Changing a minibinder against a bacterial HPt domain

The target is a bacterial HPt domain-containing protein: MVEEWMAGNGPRYQFDPAALERNLSGFDDAARRAMLDDLVDELRDRAEAITVAAGAGDREALALEAYALRSCAAICGARALIDLAESLGDKGGSRPGRPQELAKVARARVAETVRALELWRSGETERRPEEEC

The starting binder is: MEFLEEVVEALVNGDEERALELLREPLDGGISAEELKEAVEKYFFEAREEGISFSEDLSSPDERAALLAKIIALISIVERQRESEEEEEARR

Predicted complex (target, then binder):
Amino acid sequence: MVEEWMAGNGPRYQFDPAALERNLSGFDDAARRAMLDDLVDELRDRAEAITVAAGAGDREALALEAYALRSCAAICGARALIDLAESLGDKGGSRPGRPQELAKVARARVAETVRALELWRSGETERRPEEEC
Amino acid sequence: MEFLEEVVEALVNGDEERALELLREPLDGGISAEELKEAVEKYFFEAREEGISFSEDLSSPDERAALLAKIIALISIVERQRESEEEEEARR
């Protein structure tokens, strides 16, 4: 259980379906799909922008892009990404190489979150709320 | 900006259709979707520490961040709707 919790916490903390459903509440199916498409695109775009800003040593751009990543992470409850984005935005005076290290982790975590969102979306399309299916 | 206050109020009240209508207005007025997204992003970024003065319900940093992502997604939806309408009119 502890091993499953620790390994599963990484993947399971990629996003929180309950948080995502709350933030998509009130939108019809077409709008929800479009919002999810945008979320996936934004996650990828922000990870790329963070990598560029970290490599350039551009602390202002890094702070802005980290906040944008935090925004995407918050809508889907991706706690691992929220914490990572805070580290990127808060620790501008960190040891040399730390922003680049965190940017690499962010790309990996975003890829994991995107995969989890796509799998969840596939299951939502099949719908399981009626137990008899 | 007063426009953004109306959008946030509509979303807090659960009036998603009104929020979409409000976001469409500047796009119809000639502002690009990218320009609008950048303006909204800058507003939330600059307010990230102090909070958003027109809504005490948004005192949580996570809720403010989530709201930004929601507005960005809604702008994309409106842009796609506008592009679809233009393509239908141009169809032969």

All structures and binding outcomes here are computational predictions, and none comes from an assay.

True or false: changing the binder with F45I costs it some binding? True, and the predicted loss is large. F45, on the binder's third helix, lies against the target's A63, L64 and Y67, but with isoleucine there the complex has no reliable modelled arrangement. A short, branched side chain may be a poor substitute for a flat ring on this patch. F45 stays.

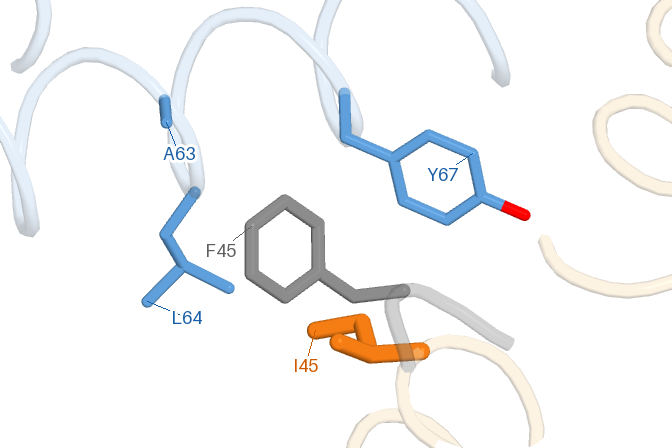
F45I beside the target's A63, L64 and Y67, with the old side chain gray, the new one orange and target residues blue. These views use one predicted model apiece and draw its polar contacts as dashes; the description keeps to bonds found in a majority of the models.

What is the net effect of E16N, on the binder's second helix? A predicted gain in binding. Glutamate rests on G26 and F27 in a target loop. Asparagine keeps the F27 contact and hydrogen bonds to the backbone of G26, so the shorter polar side chain may fit the loop better. Elsewhere, the binder's E49 and D62 gain salt bridges to the target's K91 and R79. This becomes the working design.

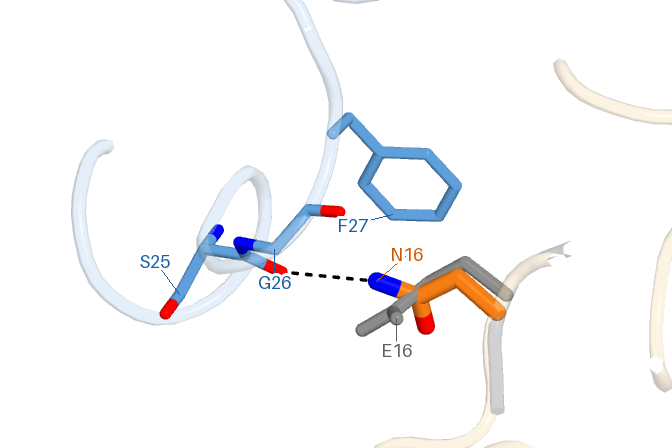
E16N with the target's S25, G26 and F27.

Imagine the working design with N16I and F45L. How would its affinity compare? It is predicted to be lower. Isoleucine still touches the target's F27, but its side chain cannot hydrogen bond to G26. Leucine reaches only L64 of the patch that F45 covers, and the salt bridge to the target's K91 disappears. Either change could be responsible, and neither is kept.

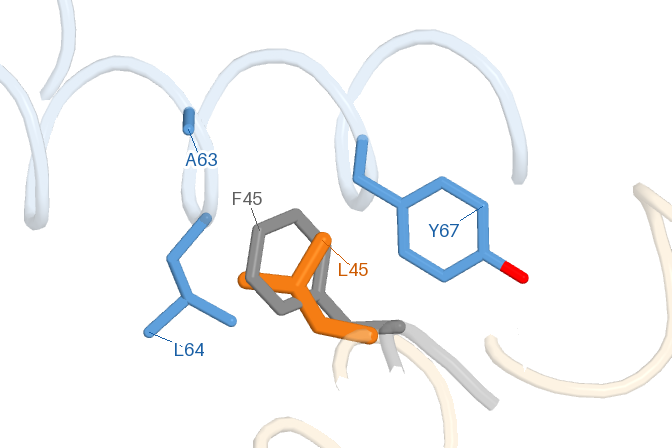
F45L with the target's A63, L64 and Y67.

What would you expect A69T to do to binding? Probably nothing, the prediction says. A69, on the binder's fourth helix, sits against the target's S71 and I75, with its backbone hydrogen bonded to S71. Threonine preserves this and adds hydrogen bonds to S71 and C72, while the binder's A65 loses its packing on Y67 and R70. A small polar residue seems to fit without any net benefit, so alanine stays.

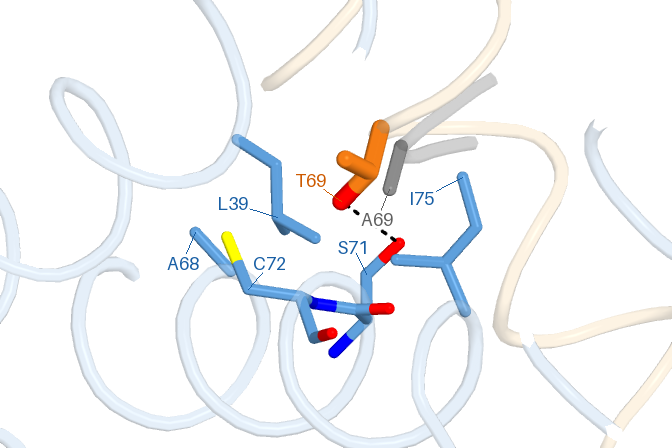
A69T with the target's L39, A68, S71, C72 and I75.

True or false: A73V weakens binding? False; predicted binding improves. Both residues contact the target's M35 and D38 from the fourth helix, but valine's extra methyl groups may fill the space more snugly. The binder's L68 also comes to touch the target's A68, and its A69 reaches C72, though its A65 lets go of Y67 and R70. V73 joins the working design.

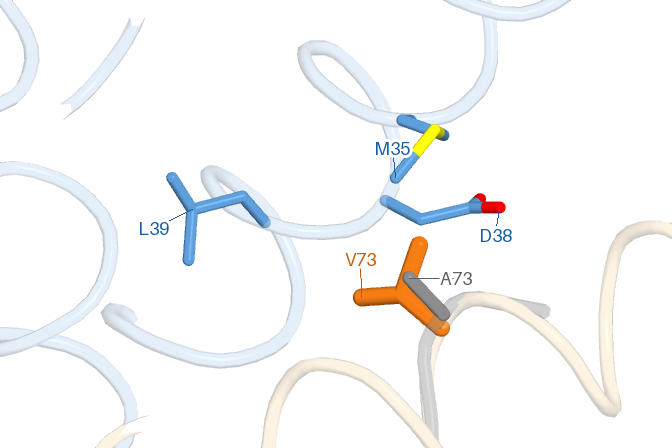
A73V with the target's M35, D38 and L39.

What is the net effect of L20M, E41R and R48H together? A gain in predicted binding. Position 41, on the third helix, switches partners: glutamate pairs with the target's R46, whereas arginine pairs with its E42 and lies along R46 and A68, despite the like charge of R46. H48 keeps the contact with the target's Y67 but gives up a salt bridge to D90. Position 20 only grazes the target's F27 either way. No single change can take the credit, and all three are carried forward.

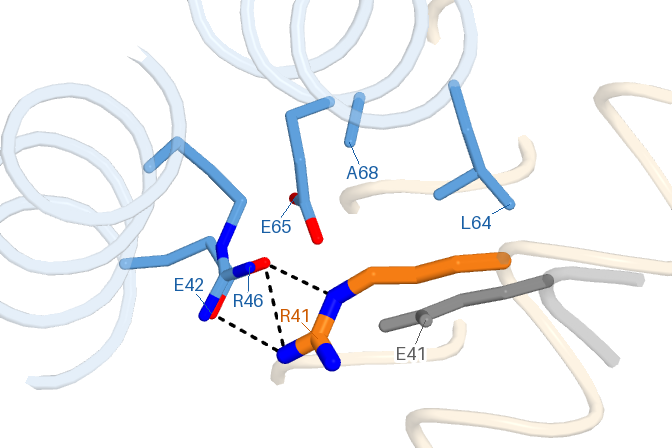
E41R with the target's E42, R46, L64, E65 and A68.

Suppose the fourth helix carries D62E, A65F and L74F. How does affinity compare? It is predicted to be roughly unchanged. F65 extends its packing from the target's Y67 to R70, and F74 touches M35 as well as F27. E62, however, loses the salt bridge to the target's R79. Gains and losses may cancel, or none may matter much. The working design stays as it is.

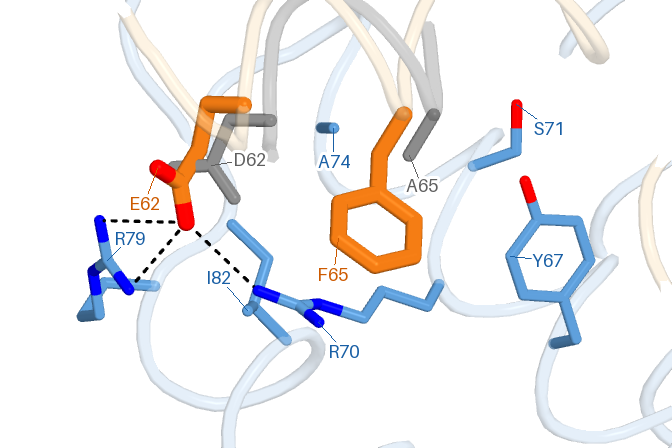
A65F and D62E with the target's Y67, R70, S71, A74, R79 and I82.

What should E49R, A69R and I72V do to binding? They are predicted to weaken it sharply. R49 forms a salt bridge with the target's E60, and R69 pairs with its D38 and E42. But V72 loses the contact that isoleucine makes with E42, and the binder's L68 and V73 lose packing on the target's A68 and L39. Arginine may be too bulky at 69, although this step cannot separate the causes. The changes are dropped.

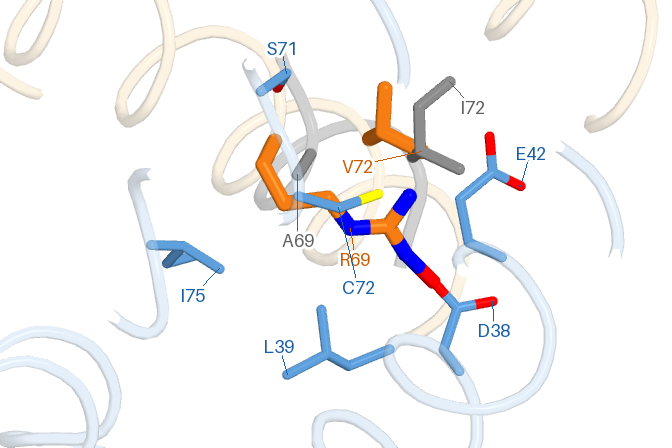
A69R and I72V with the target's D38, L39, E42, S71, C72 and I75.

True or false: S76A costs the binder some of its hold? False; predicted binding is retained. Serine and alanine both rest against the target's D38 from the fourth helix, which suggests that the hydroxyl contributes little. With nothing gained, S76 remains.

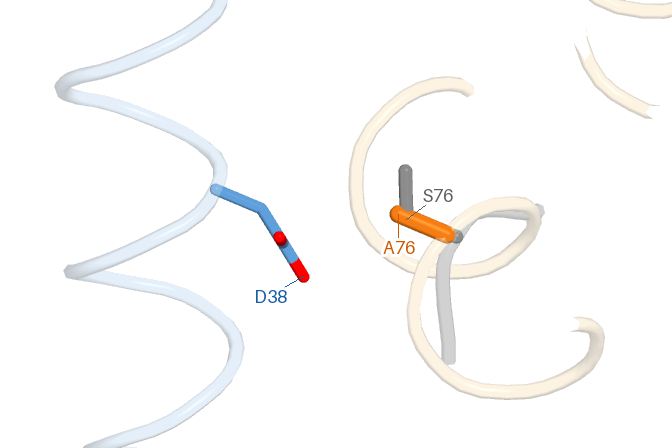
S76A with the target's D38.

What is the net effect of R41H with A69N? A predicted loss of binding. Histidine gives up the salt bridge to the target's E42 and lies against L64, E65 and A68, hydrogen bonding to the backbone of L64. N69 keeps the contacts that alanine has, while the binder's V73 slips off the target's L39. The missing salt bridge is a plausible cause, as is crowding at 69. Neither change is adopted.

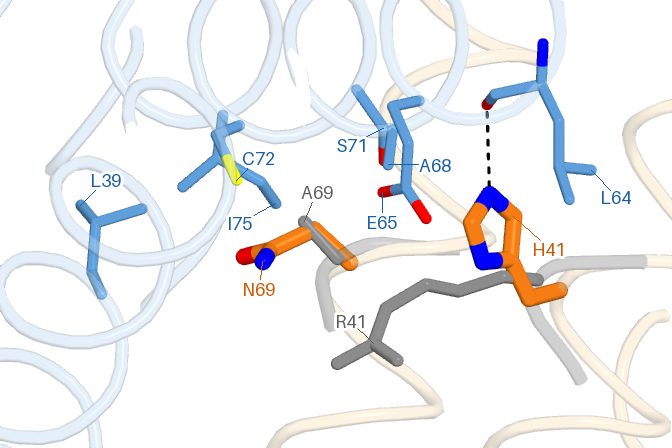
A69N and R41H with the target's L39, L64, E65, A68, S71, C72 and I75.

Picture a version with R41E, F44Y and A69P. How would its affinity compare? It is predicted to be far lower. E41 regains its salt bridge to the target's R46, but puts a negative charge near E42. Y44 packs on the target's Y67, which F44 only brushes. Proline has no backbone NH, so position 69 loses its hydrogen bond to the target's S71, and the helix may be strained too. The blame cannot be divided, and all three are set aside.

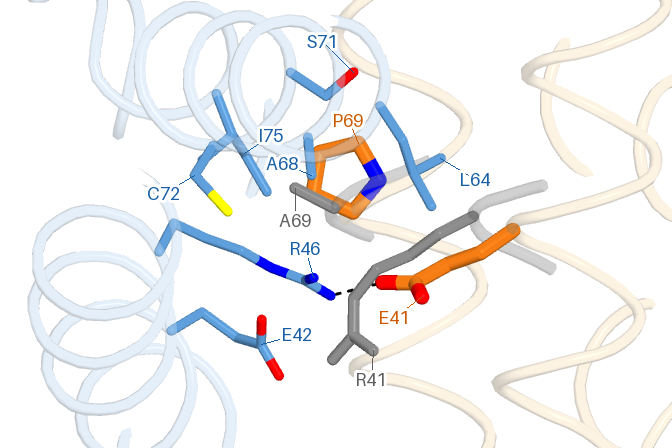
A69P and R41E with the target's E42, R46, L64, A68, S71, C72 and I75.

What would you expect from R41Y alone? Weaker binding, according to the prediction. Tyrosine still lies on the target's R46 and A68, but offers E42 a neutral hydrogen bond in place of a salt bridge. The binder's K37 pairs with E42 instead, while its A65, L68 and A69 each lose some packing. This suggests that a long, positive side chain suits position 41, and arginine stays.

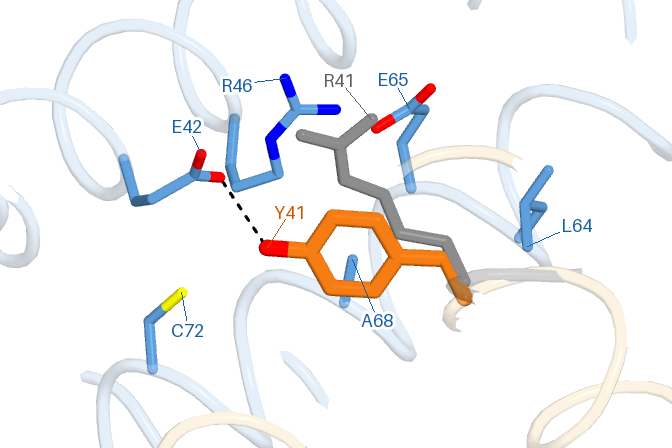
R41Y with the target's E42, R46, L64, E65, A68 and C72.

True or false: N16D with S76E loses binding? False; the predicted strength holds about steady. D16 stays on the target's F27 without the hydrogen bond to G26, and E76 stays against D38 despite their like charges. That hydrogen bond therefore looks dispensable, and the earlier gain at 16 may owe more to a shorter polar side chain than to losing a charge. The working design is unchanged.

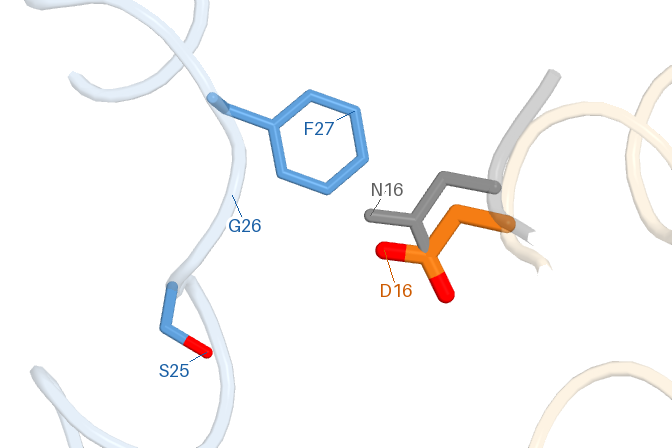
N16D with the target's S25, G26 and F27.

What is the net effect of A65Y and L74Y? Essentially none on predicted binding. Y65 adds packing and a hydrogen bond with the target's R70, and Y74 reaches M35 alongside F27, while the binder's V73 loses touch with L39. As with phenylalanine, these positions appear to have room for rings without rewarding them. Neither is kept.

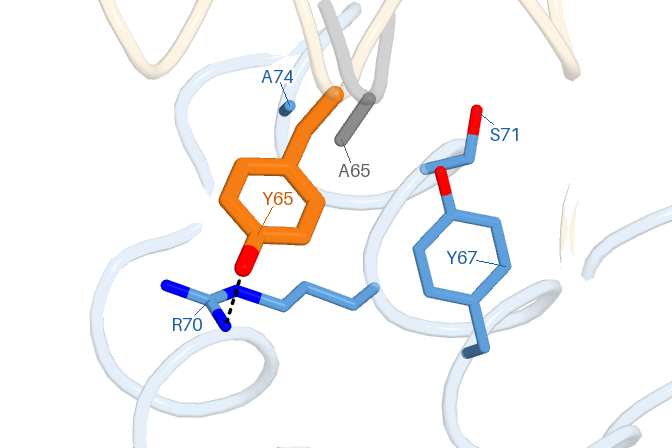
A65Y with the target's Y67, R70, S71 and A74.

Imagine that the only difference is F45Y. How does affinity compare? It is predicted to be about the same. Tyrosine covers the target's A63, L64 and Y67 as phenylalanine does, and adds hydrogen bonds to E60 and K91. The ring seems to be what matters, perhaps because the new bonds merely replace bonds to water. F45 is retained.

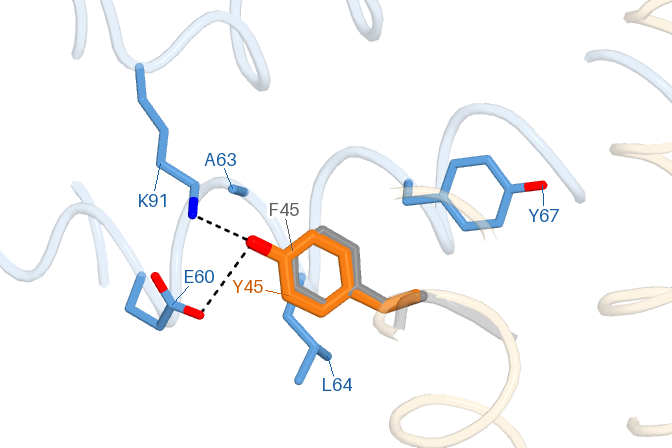
F45Y with the target's E60, A63, L64, Y67 and K91.

What might K42R and R64Q do to binding? They are predicted to strengthen it. The binder's position 42, on the third helix, touches the target's L64 before and after, and its position 64, on the fourth, only skims Y67 in both forms. Nearby, the binder's D62 gains a salt bridge to the target's R70, possibly helped by the removal of a neighboring positive charge. The direct contacts do not explain the gain. Both changes enter the working design.

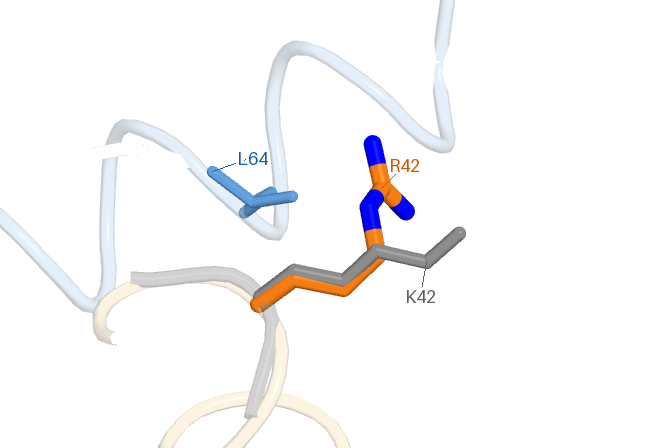
K42R with the target's L64.

True or false: R42E, F44Y and V73T together cost binding? True, a loss is predicted. The binder's E42 still touches the target's L64, and Y44 settles on Y67. T73 keeps M35 and D38 but loses L39, and the binder's R41 and I72 shed packing as well. A hydroxyl may be unwelcome among the greasy residues facing 73, though the charge reversal at 42 could also matter. None is carried forward.

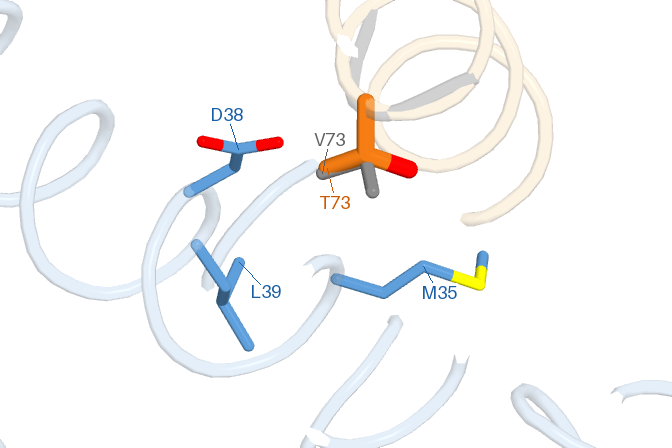
V73T with the target's M35, D38 and L39.

What is the net effect of E50R with S76A? No appreciable change in predicted binding. Position 50, on the third helix, has no lasting contact with the target whichever charge it carries, and A76 again rests on the target's D38 as serine does. The working design keeps E50 and S76.

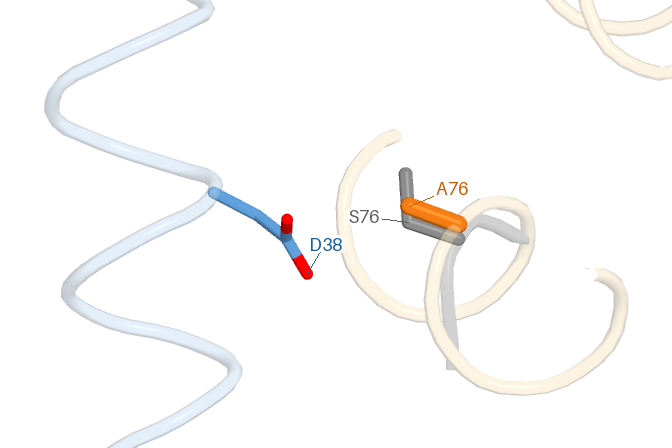
S76A with the target's D38.

Suppose the binder differs only by F45H. How would its affinity compare? It is predicted to be comparable. Histidine's smaller, more polar ring still spans the target's A63, L64 and Y67, although the binder's R42 loses contact with L64. This supports the idea that flat shape matters more at 45 than greasiness. F45 stays.

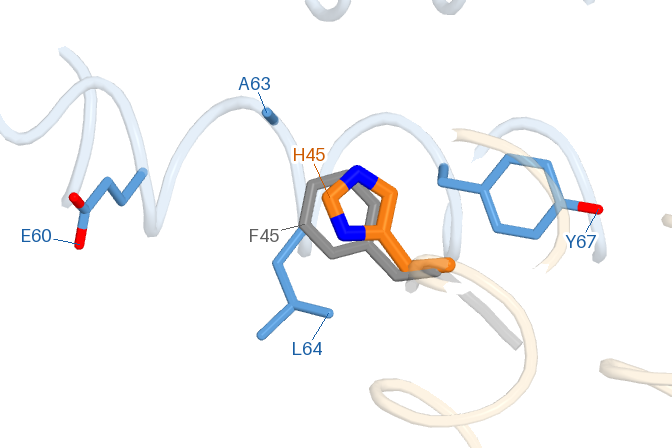
F45H with the target's E60, A63, L64 and Y67.

The best design overall carries E16N, L20M, E41R, K42R, R48H, R64Q and A73V. It has a confidently modelled interface and is predicted to bind far better than the starting binder.

Its sequence is: MEFLEEVVEALVNGDNERAMELLREPLDGGISAEELKEAVRRYFFEAHEEGISFSEDLSSPDEQAALLAKIIVLISIVERQRESEEEEEARR

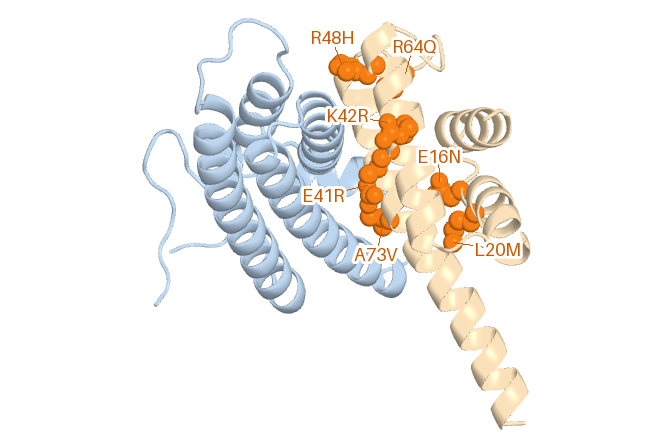
The whole final complex, with the target pale blue, the binder pale orange and the side chains that differ from the start as orange spheres.

The predictions favor a binder that holds this target mainly with its third and fourth helices. On the third, position 45 calls for an aromatic ring over the target's A63, L64 and Y67, with phenylalanine, tyrosine and histidine all serving. Arginine is favored at 41, opposite the target's E42. R42 and H48 touch the target's L64 and Y67, though each arrived in a group of changes and its own worth is uncertain.

On the fourth helix, the predictions favor a small residue at 69, alanine or threonine, with its backbone free to hydrogen bond to the target's S71. Valine suits 73, against the target's M35, D38 and L39. Around these, the binder's L68, I72, L74 and I77 supply hydrophobic packing, and its E49, D62 and R80 form salt bridges with the target's K91, R70 and D38. At the target's F27 loop, a short polar residue such as asparagine is favored at the binder's position 16. Positions 50, 65, 74 and 76 appear tolerant of the changes tried.

The clearest things to avoid are isoleucine at 45 and tyrosine at 41, each predicted to weaken binding on its own. Leucine at 45, threonine at 73, and arginine, asparagine or proline at 69 are also suspect, though they were tried only alongside other changes. Extra hydrogen bonds and salt bridges do not reliably improve predicted binding here, so the predictions favor first preserving the fit at 41, 45, 69 and 73.